The target is adenosylcobinamide kinase from Companilactobacillus.

Target sequence: MEHLIMVTGGSRSGKSEFAENLYSRDQSVCYIATGMVDRSDAEMTDRINKHQQRRSSQWSTEERYQDLAGFLNRSSDQYFLLDDATNMITNLFFDWVNHQIKDTDQSFDQFVEQMTSSQIDEVTSLIIQQWSHLLAVASRREKKLVIVTNEVGLGIVPATKLSRVLRDIYGSANKLIAHRSDQVWFVISGISQKIK

Starting nanobody sequence: QVQLVESGGGLVQAGGSLRLSCAASGYTSRLLSMGWYRQAPGKERELVAGISFVFGETYYADSVKGRFTISRDNAKNTVYLQMNSLKPEDTAVYYCAAGYLPSPNYSYWGQGTQVTVSS

Backbone model:
Amino acid sequence: MEHLIMVTGGSRSGKSEFAENLYSRDQSVCYIATGMVDRSDAEMTDRINKHQQRRSSQWSTEERYQDLAGFLNRSSDQYFLLDDATNMITNLFFDWVNHQIKDTDQSFDQFVEQMTSSQIDEVTSLIIQQWSHLLAVASRREKKLVIVTNEVGLGIVPATKLSRVLRDIYGSANKLIAHRSDQVWFVISGISQKIK
Amino acid sequence: QVQLVESGGGLVQAGGSLRLSCAASGYTSRLLSMGWYRQAPGKERELVAGISFVFGETYYADSVKGRFTISRDNAKNTVYLQMNSLKPEDTAVYYCAAGYLPSPNYSYWGQGTQVTVSS
Repeated sequence: MEHLIMVTGGSRSGKSEFAENLYSRDQSVCYIATGMVDRSDAEMTDRINKHQQRRSSQWSTEERYQDLAGFLNRSSDQYFLLDDATNMITNLFFDWVNHQIKDTDQSFDQFVEQMTSSQIDEVTSLIIQQWSHLLAVASRREKKLVIVTNEVGLGIVPATKLSRVLRDIYGSANKLIAHRSDQVWFVISGISQKIK
Repeated sequence: QVQLVESGGGLVQAGGSLRLSCAASGYTSRLLSMGWYRQAPGKERELVAGISFVFGETYYADSVKGRFTISRDNAKNTVYLQMNSLKPEDTAVYYCAAGYLPSPNYSYWGQGTQVTVSS
């Protein structure tokens, strides 16, 4: 039984639309939006994103990036679309950095620039554990989960350490998600290809 | 917080060019993407161009591909939109946007700059 499906590709490749179309309009799907960071200015961005996501009235929306494993475990829904893994990882990383600096005089920039390999490995492991737990719950509860990600292997090297650290974490998470998924789809320019 | 200030709008004849600038100030260290939206009277705001700081990707709406170019000056936290071969249909208020996510999911918006293309 196919429980886990990964949909990956570049930004604006059509991957979110493809992922949505893996479900029929008659299914009750829980859409997990992981990209809510700041409520004060999010209304314009949300209206654009939610317009795209309002194609079926039977779908519900859960704005969440923390404790997704617990959420899936408690939910009565059987069908989920997670949009997307990159935003979840970004938000978890920012939370971790902010926790590290909250009782210090360090700025976010200073902390990230001074991160050691050991600290990078630590936060990477914590984020990967969150993913491993989520995927395990989805399988154990026999829930279908479609996961949208961003492919990171074909881009240029980012100019900042923050961006390089994030890209490496995204890559590590993408490898785990792809390994655990029953299907992997690559979407480029609106064209999809199954690669697993 | 982050503040975004657009400049470079104005009136231009069809076929002409304009270059918009967006300067980001404040807490800019967490910005992972910036882009440009536009809104014509009576229409919904649409994404025109975007740039991801993490993926190194630039992105364009189909209606502007080949005519508009987004670029970034990392040293100045400034993003530009070079608009060539302008058409009356490009008339709109152009908004700079920025966010803490590497894809177009923007938390901060500028006040907008008017671009008017006469025929």

Every structure and binding effect here is computed rather than measured. Residues are numbered sequentially along each chain.

## Trial 1: two sites in CDR3

Is P102L + Y106T expected to enhance or reduce affinity? To reduce it sharply. In the parent, here the starting nanobody, Pro102 rests against the target's Thr86 and Tyr170, while Tyr106 only grazes Asp41. The variant cannot be placed reliably on the target. Proline's rigid ring may hold the loop in shape, though either change could be responsible.

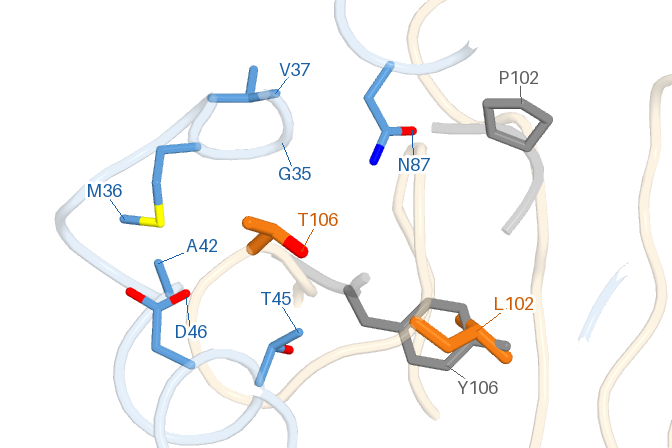
P102L + Y106T overlaid on the parent's pose near target Gly35, Val37 and Asn87, with old side chains gray, new ones orange and target residues blue. Throughout, dashed lines are the polar contacts of just the one model drawn; the text follows the consensus of the predictions, so the two can differ.

## Trial 2: a ring and an acid

Does L101F + P104E reduce predicted affinity? No, it raises it, and this variant becomes the parent. Like the leucine before it, the binder's Phe101 contacts target Gly35, Asn87 and Thr90, but it reaches Asn91 in place of Val37. Pro104 had no consistent partner, whereas negatively charged Glu104 forms a salt bridge with target Arg12. Both could contribute.

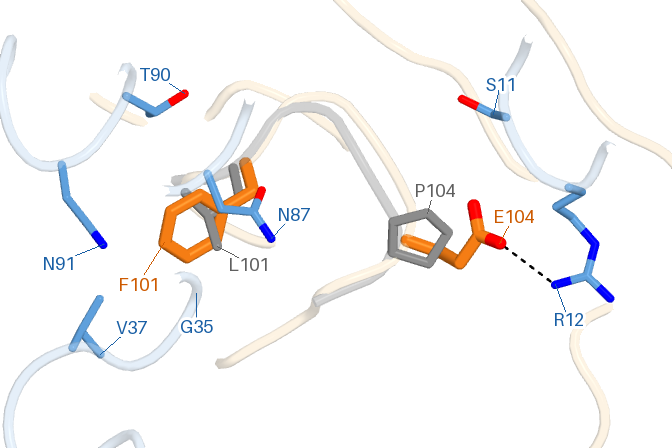
L101F + P104E with target Arg12, Gly35, Asn87, Thr90 and Asn91.

## Trial 3: two leucines

Does modelled binding survive E57L + Y106L intact? No, it weakens greatly, and no dependable pose emerges. In CDR2, the parent's Glu57 hydrogen-bonds to target Ser11, which a leucine side chain cannot do. Tyr106 has no stable contact to lose, although it might support its own loop.

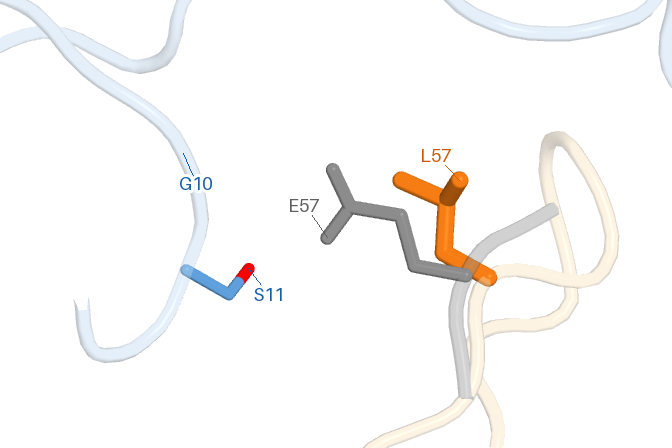
E57L overlaid on the parent's pose beside target Gly10 and Ser11.

## Trial 4: CDR1 and CDR3

What does Y27M + F101I do to the predicted strength of the complex? It weakens it substantially. The binder's Ile101 keeps only target Asn87 of the ring's four partners, and Met27 loses tyrosine's faint touch on Phe108. New contacts with target Asp38 and Thr45 don't compensate. A short, branched side chain probably covers less of the surface that phenylalanine spans.

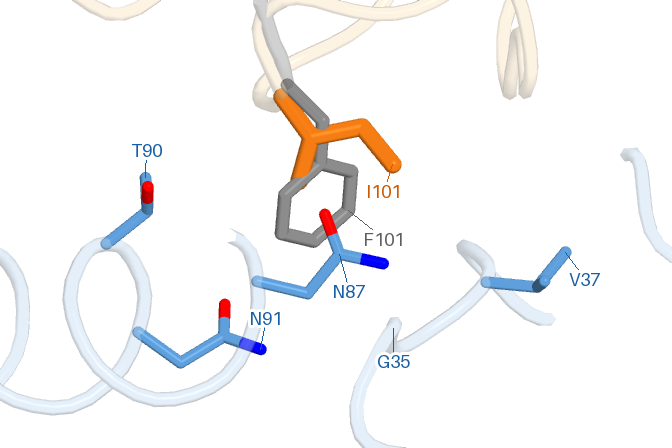
F101I with target Gly35, Asn87, Thr90 and Asn91.

## Trial 5: aromatics at 54 and 101

Would dropping V54F + F101Y from the panel mean missing a better binder? No, predicted binding declines steeply. The parent's Val54, in CDR2, nestles against target Ser163, Arg167 and Tyr170. A ring there could crowd that helix, or the added hydroxyl at binder position 101 could fit poorly. With no trustworthy pose, the cause stays open.

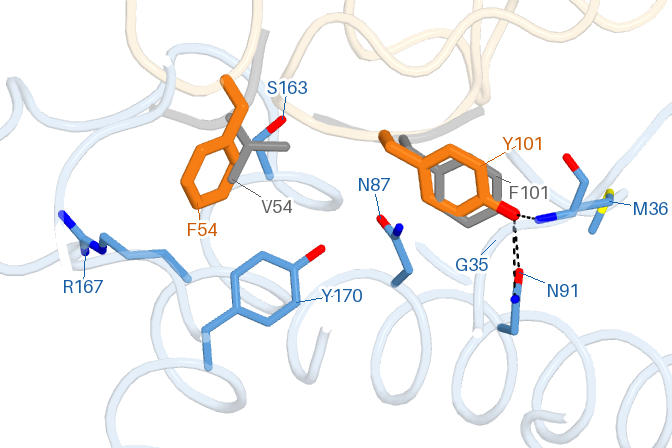
V54F + F101Y with target Asn87, Asn91, Ser163, Arg167 and Tyr170.

## Trial 6: polar neighbors in CDR3

Is F101Q + P102T expected to raise or lower affinity? To lower it considerably. The binder's Gln101 holds target Gly35 and Asn87 but lets go of Thr90 and Asn91. Thr102 gains a backbone hydrogen bond to Asn87 but loses Tyr170, and contacts shift in the other loops too. Polar side chains seem a poor substitute for these two nonpolar rings.

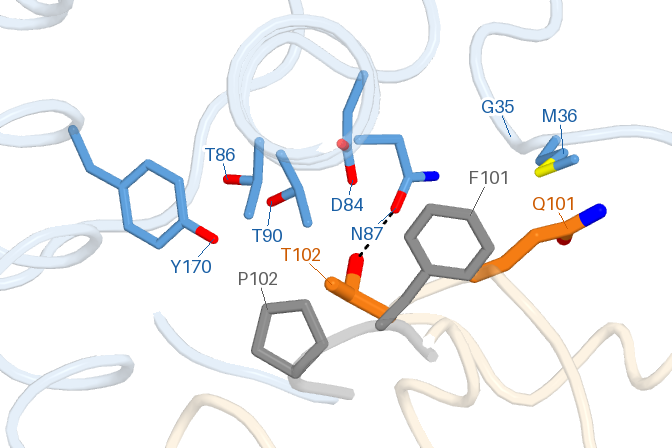
F101Q + P102T with target Gly35, Thr86, Asn87, Thr90 and Tyr170.

## Trial 7: leucine at 54, tyrosine at 101

Does V54L + F101Y reduce predicted affinity? Yes, severely, and the model finds no convincing complex. Leucine is a smaller step from the binder's Val54 than phenylalanine, yet the result matches trial 5. That casts suspicion on the shared F101Y, without clearing either replacement for valine.

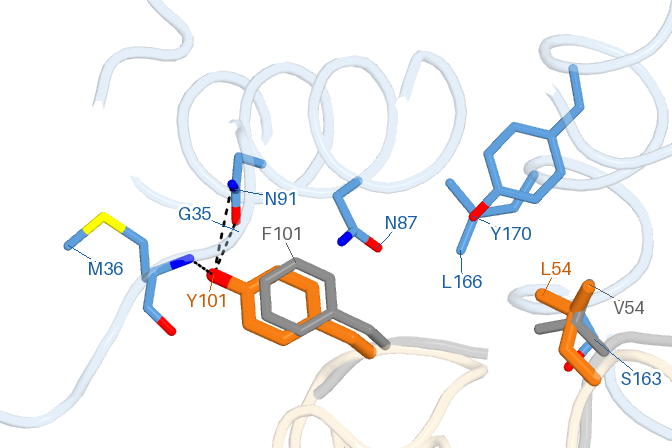
V54L + F101Y with target Asn87, Asn91, Ser163, Leu166 and Tyr170.

## Trial 8: CDR2 and CDR3

Does modelled binding come through V54I + S107Y intact? No, it is much weaker. The binder's Ile54 keeps valine's contacts and adds target Leu166. Tyr107 leans on Val37, which serine only brushed, and hydrogen-bonds to the Met36 backbone. However, binder Leu32 loses target Phe94, and binder Phe53 loses a backbone hydrogen bond to Ser163. The extra bulk may unseat neighboring contacts.

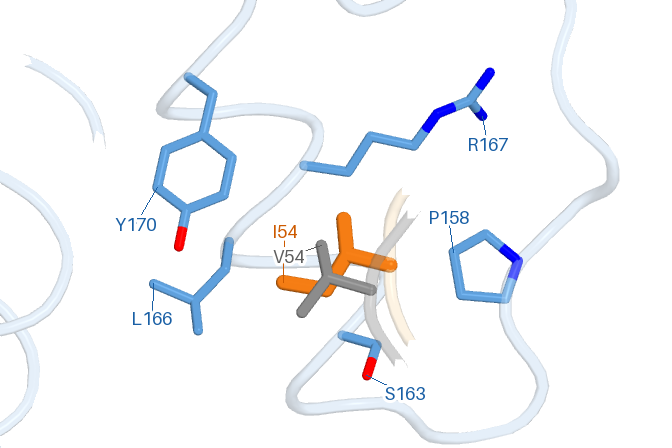
V54I with target Ser163, Leu166, Arg167 and Tyr170.

## Trial 9: tryptophan in CDR2

What does Y59W do to the computed strength of the complex? It strengthens it, giving a new parent. The binder's Tyr59 lay against target Arg12, while Trp59 covers both Arg12 and Ser11. Nearby, binder Glu57 also settles against Ser11. This lone change earns the credit, probably because the broader ring covers more of the target loop.

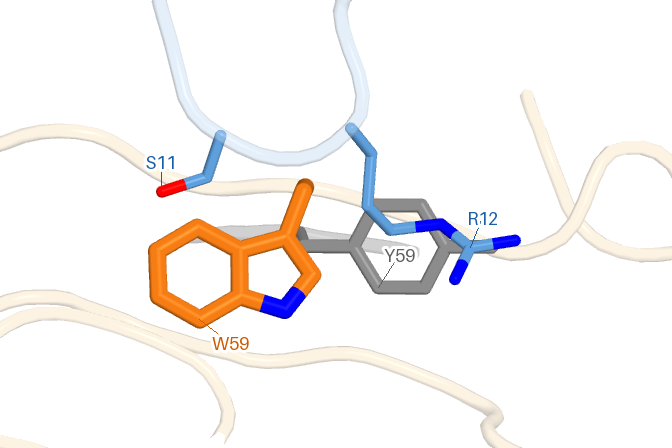
Y59W with target Ser11 and Arg12.

## Trial 10: positions 100 and 103

Would skipping Y100E + S103T mean missing a better binder? Yes, it is predicted to bind better, and it becomes the parent. In CDR3, Glu100 only skims target Thr90 and Phe94, as tyrosine did. Thr103 adds a light touch on Asn150 to those on Ser11 and Asn87. The binder's framework Glu44 gains a salt bridge with target Lys50, but the contacts at the changed sites hardly explain the improvement.

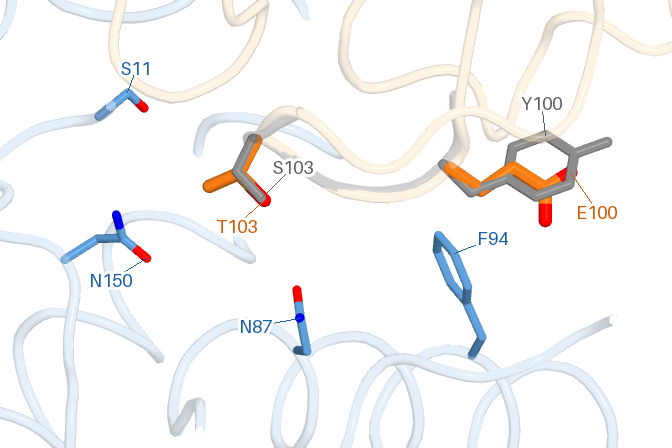
Y100E + S103T with target Ser11, Asn87, Phe94 and Asn150.

## Trial 11: glycine and glutamate

Is L32G + S107E expected to enhance or reduce affinity? To reduce it greatly, leaving no reliable pose. The parent's Leu32, in CDR1, sits on a hydrophobic patch of target Phe94, Leu162 and Leu166, which glycine has no side chain to cover. Ser107 has no lasting contact, so losing leucine is the likelier cause.

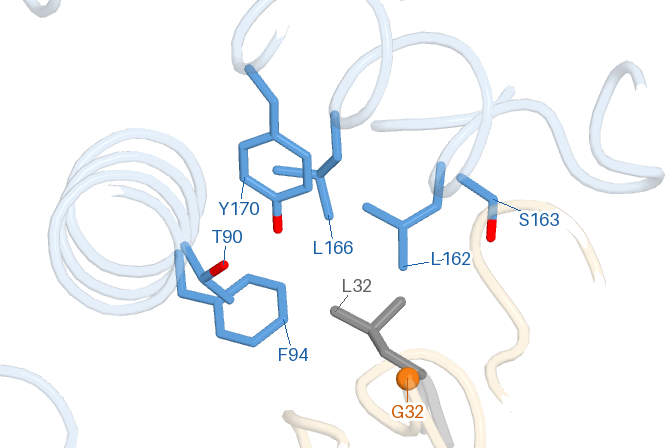
L32G overlaid on the parent's pose near target Phe94, Leu162 and Leu166.

## Trial 12: positions 53 and 107

Does F53T + S107F lower predicted affinity? Yes, it does. The binder's Thr53 grazes target Pro158 and Ser163 just as phenylalanine did. Phe107 gains a contact with Val37, and Thr103 a hydrogen bond to Asn87, but the salt bridge to target Lys50 disappears. That loss may matter, though the contacts give no clear explanation.

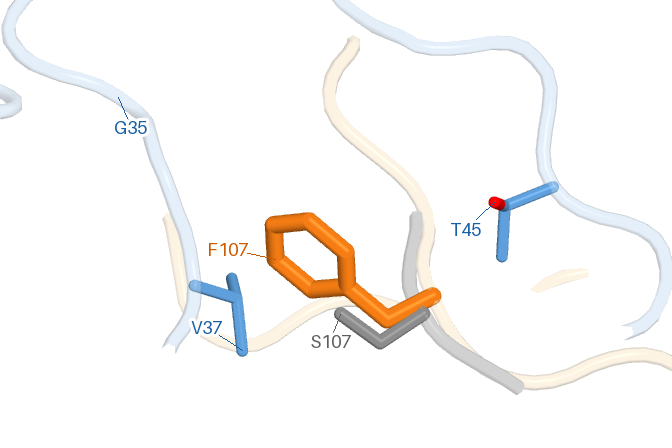
S107F with target Gly35, Val37 and Thr45.

## Trial 13: two CDR2 aromatics

Does modelled binding survive F55N + W59E intact? No, it weakens. The binder's Phe55 fits among target Thr86, Asn150, Val152 and Tyr170, whereas Asn55 makes only a backbone hydrogen bond with Ile156. Glu59 keeps Arg12 but loses Ser11. The nanobody shifts, also giving up contacts with target Lys50, Asp109 and Ser163 while gaining a few others. The two rings probably helped seat it.

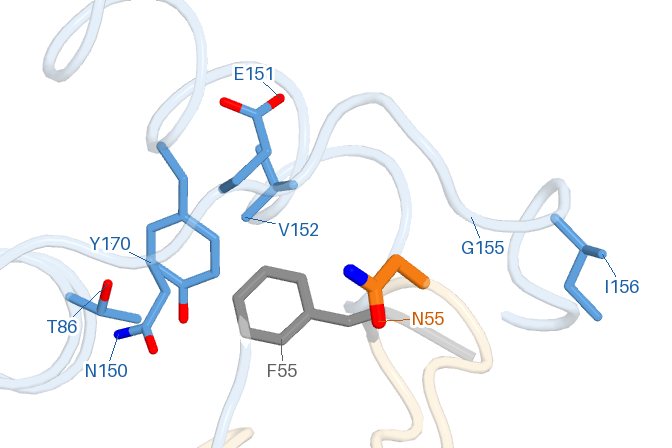
F55N with target Thr86, Asn150, Val152, Ile156 and Tyr170.

## Trial 14: neighbors in CDR1

What does S29L + R30V do to the predicted strength of the complex? It weakens it markedly. The binder's Arg30 stretches across target Phe94 and Phe108, but the shorter Val30 reaches only Phe108, and Glu100 moving against Phe94 doesn't compensate. Leu29 still meets target Asp109, now offering a greasy side chain to a charged one. Either could be costly.

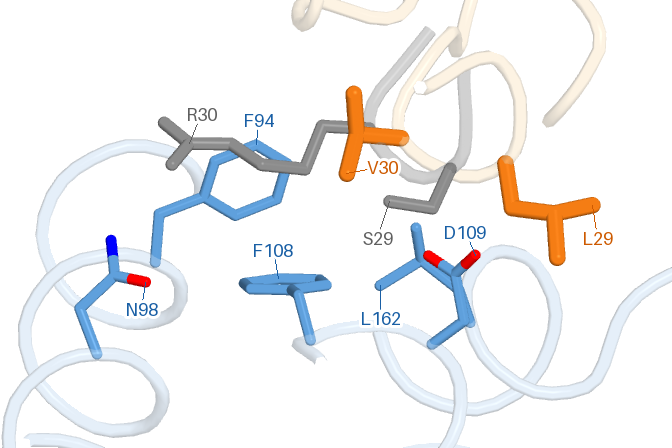
S29L + R30V with target Phe94, Phe108 and Asp109.

## Trial 15: tyrosine at 102

Would leaving out P102Y mean missing a better binder? No, predicted binding falls sharply, with no credible pose. Because the change is made alone, it shows that the binder's Pro102 matters. Tyrosine may be too large for the spot beside target Thr86 and Tyr170, and it lacks proline's backbone constraint. Lost rigidity would also fit the leucine and threonine variants.

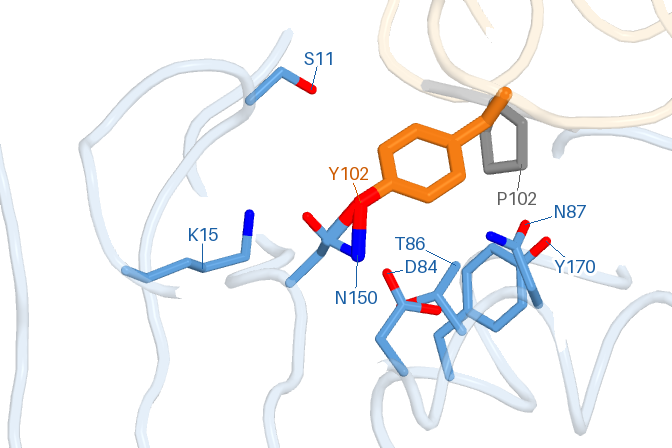
P102Y with target Thr86, Asn87, Asn150 and Tyr170.

## Trial 16: positions 30 and 32

Is R30F + L32D expected to raise or lower affinity? To lower it drastically, and the variant's placement is uncertain. The binder's Asp32 would bring a charge to target Phe94, Leu162 and Leu166, which looks the poorer match. Phe30 also swaps arginine's flexible reach across Phe94 and Phe108 for a stiff ring.

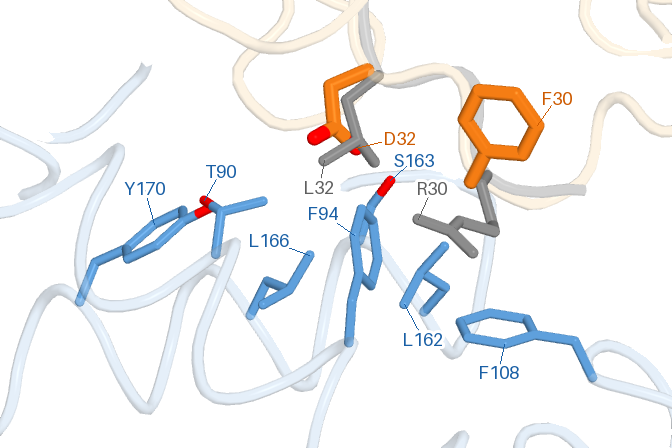
R30F + L32D overlaid on the parent's pose near target Phe94, Phe108, Leu162 and Leu166.

## Trial 17: two tyrosines

Does R30Y + V54Y reduce predicted affinity? Yes, by a wide margin, again without a dependable pose. The binder's Arg30 gives way to a ring beside target Phe94 and Phe108, and compact Val54 to another against the helix bearing Ser163 and Tyr170. Crowding is plausible at either site.

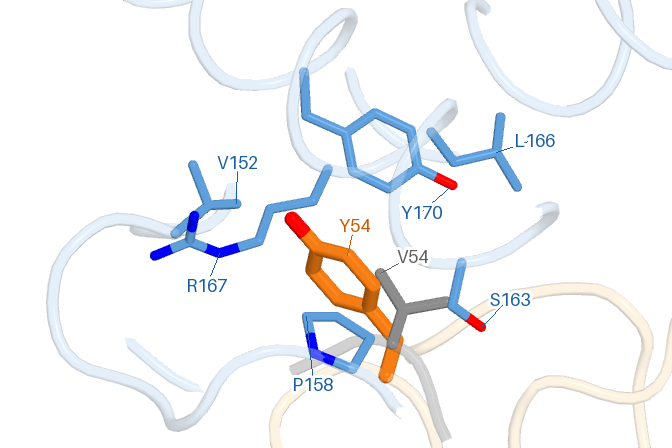
V54Y with target Ser163, Leu166, Arg167 and Tyr170.

## What this target wants

The best design is the one from trial 10, carrying Y59W + Y100E + L101F + S103T + P104E. It is predicted to bind far better than the start, with moderate confidence in the modelled interface.

Final sequence: QVQLVESGGGLVQAGGSLRLSCAASGYTSRLLSMGWYRQAPGKERELVAGISFVFGETWYADSVKGRFTISRDNAKNTVYLQMNSLKPEDTAVYYCAAGEFPTENYSYWGQGTQVTVSS

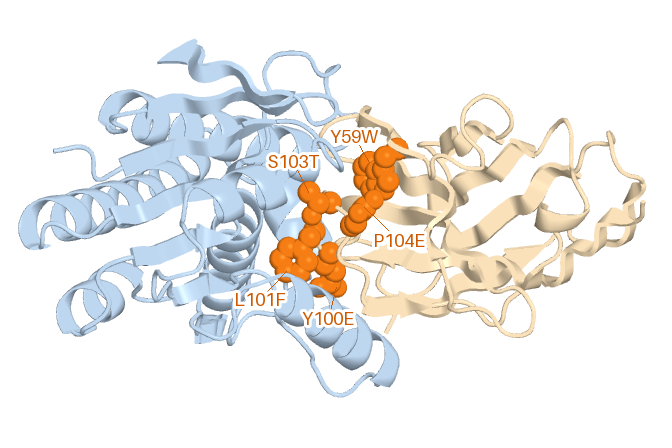
The final complex, with the target pale blue, the binder pale orange and side chains that differ from the start as orange spheres.

In the binder's CDR1, the predictions favor long-reaching Arg30 across target Phe94 and Phe108, and hydrophobic Leu32 on Phe94, Leu162 and Leu166. In CDR2, they favor compact Val54 and aromatic Phe55 around target Tyr170. CDR3 does best with a plain aromatic ring at 101, against target Asn87, Thr90 and Asn91, followed by rigid Pro102.

The target's Ser11 and Arg12 appear to suit a hydrogen-bonding Glu57, a broad Trp59 and an acidic Glu104. Two framework salt bridges, binder Glu44 to target Lys50 and binder Arg45 to target Glu43, round out the interface.

The predictions argue against replacing the binder's Pro102, enlarging Val54, or putting tiny or polar residues at 32, 55 or 101. Rings at 107 added contacts, but only in variants that fared worse. The evidence is firmest for Trp59 and Pro102, since every other preference comes from paired changes.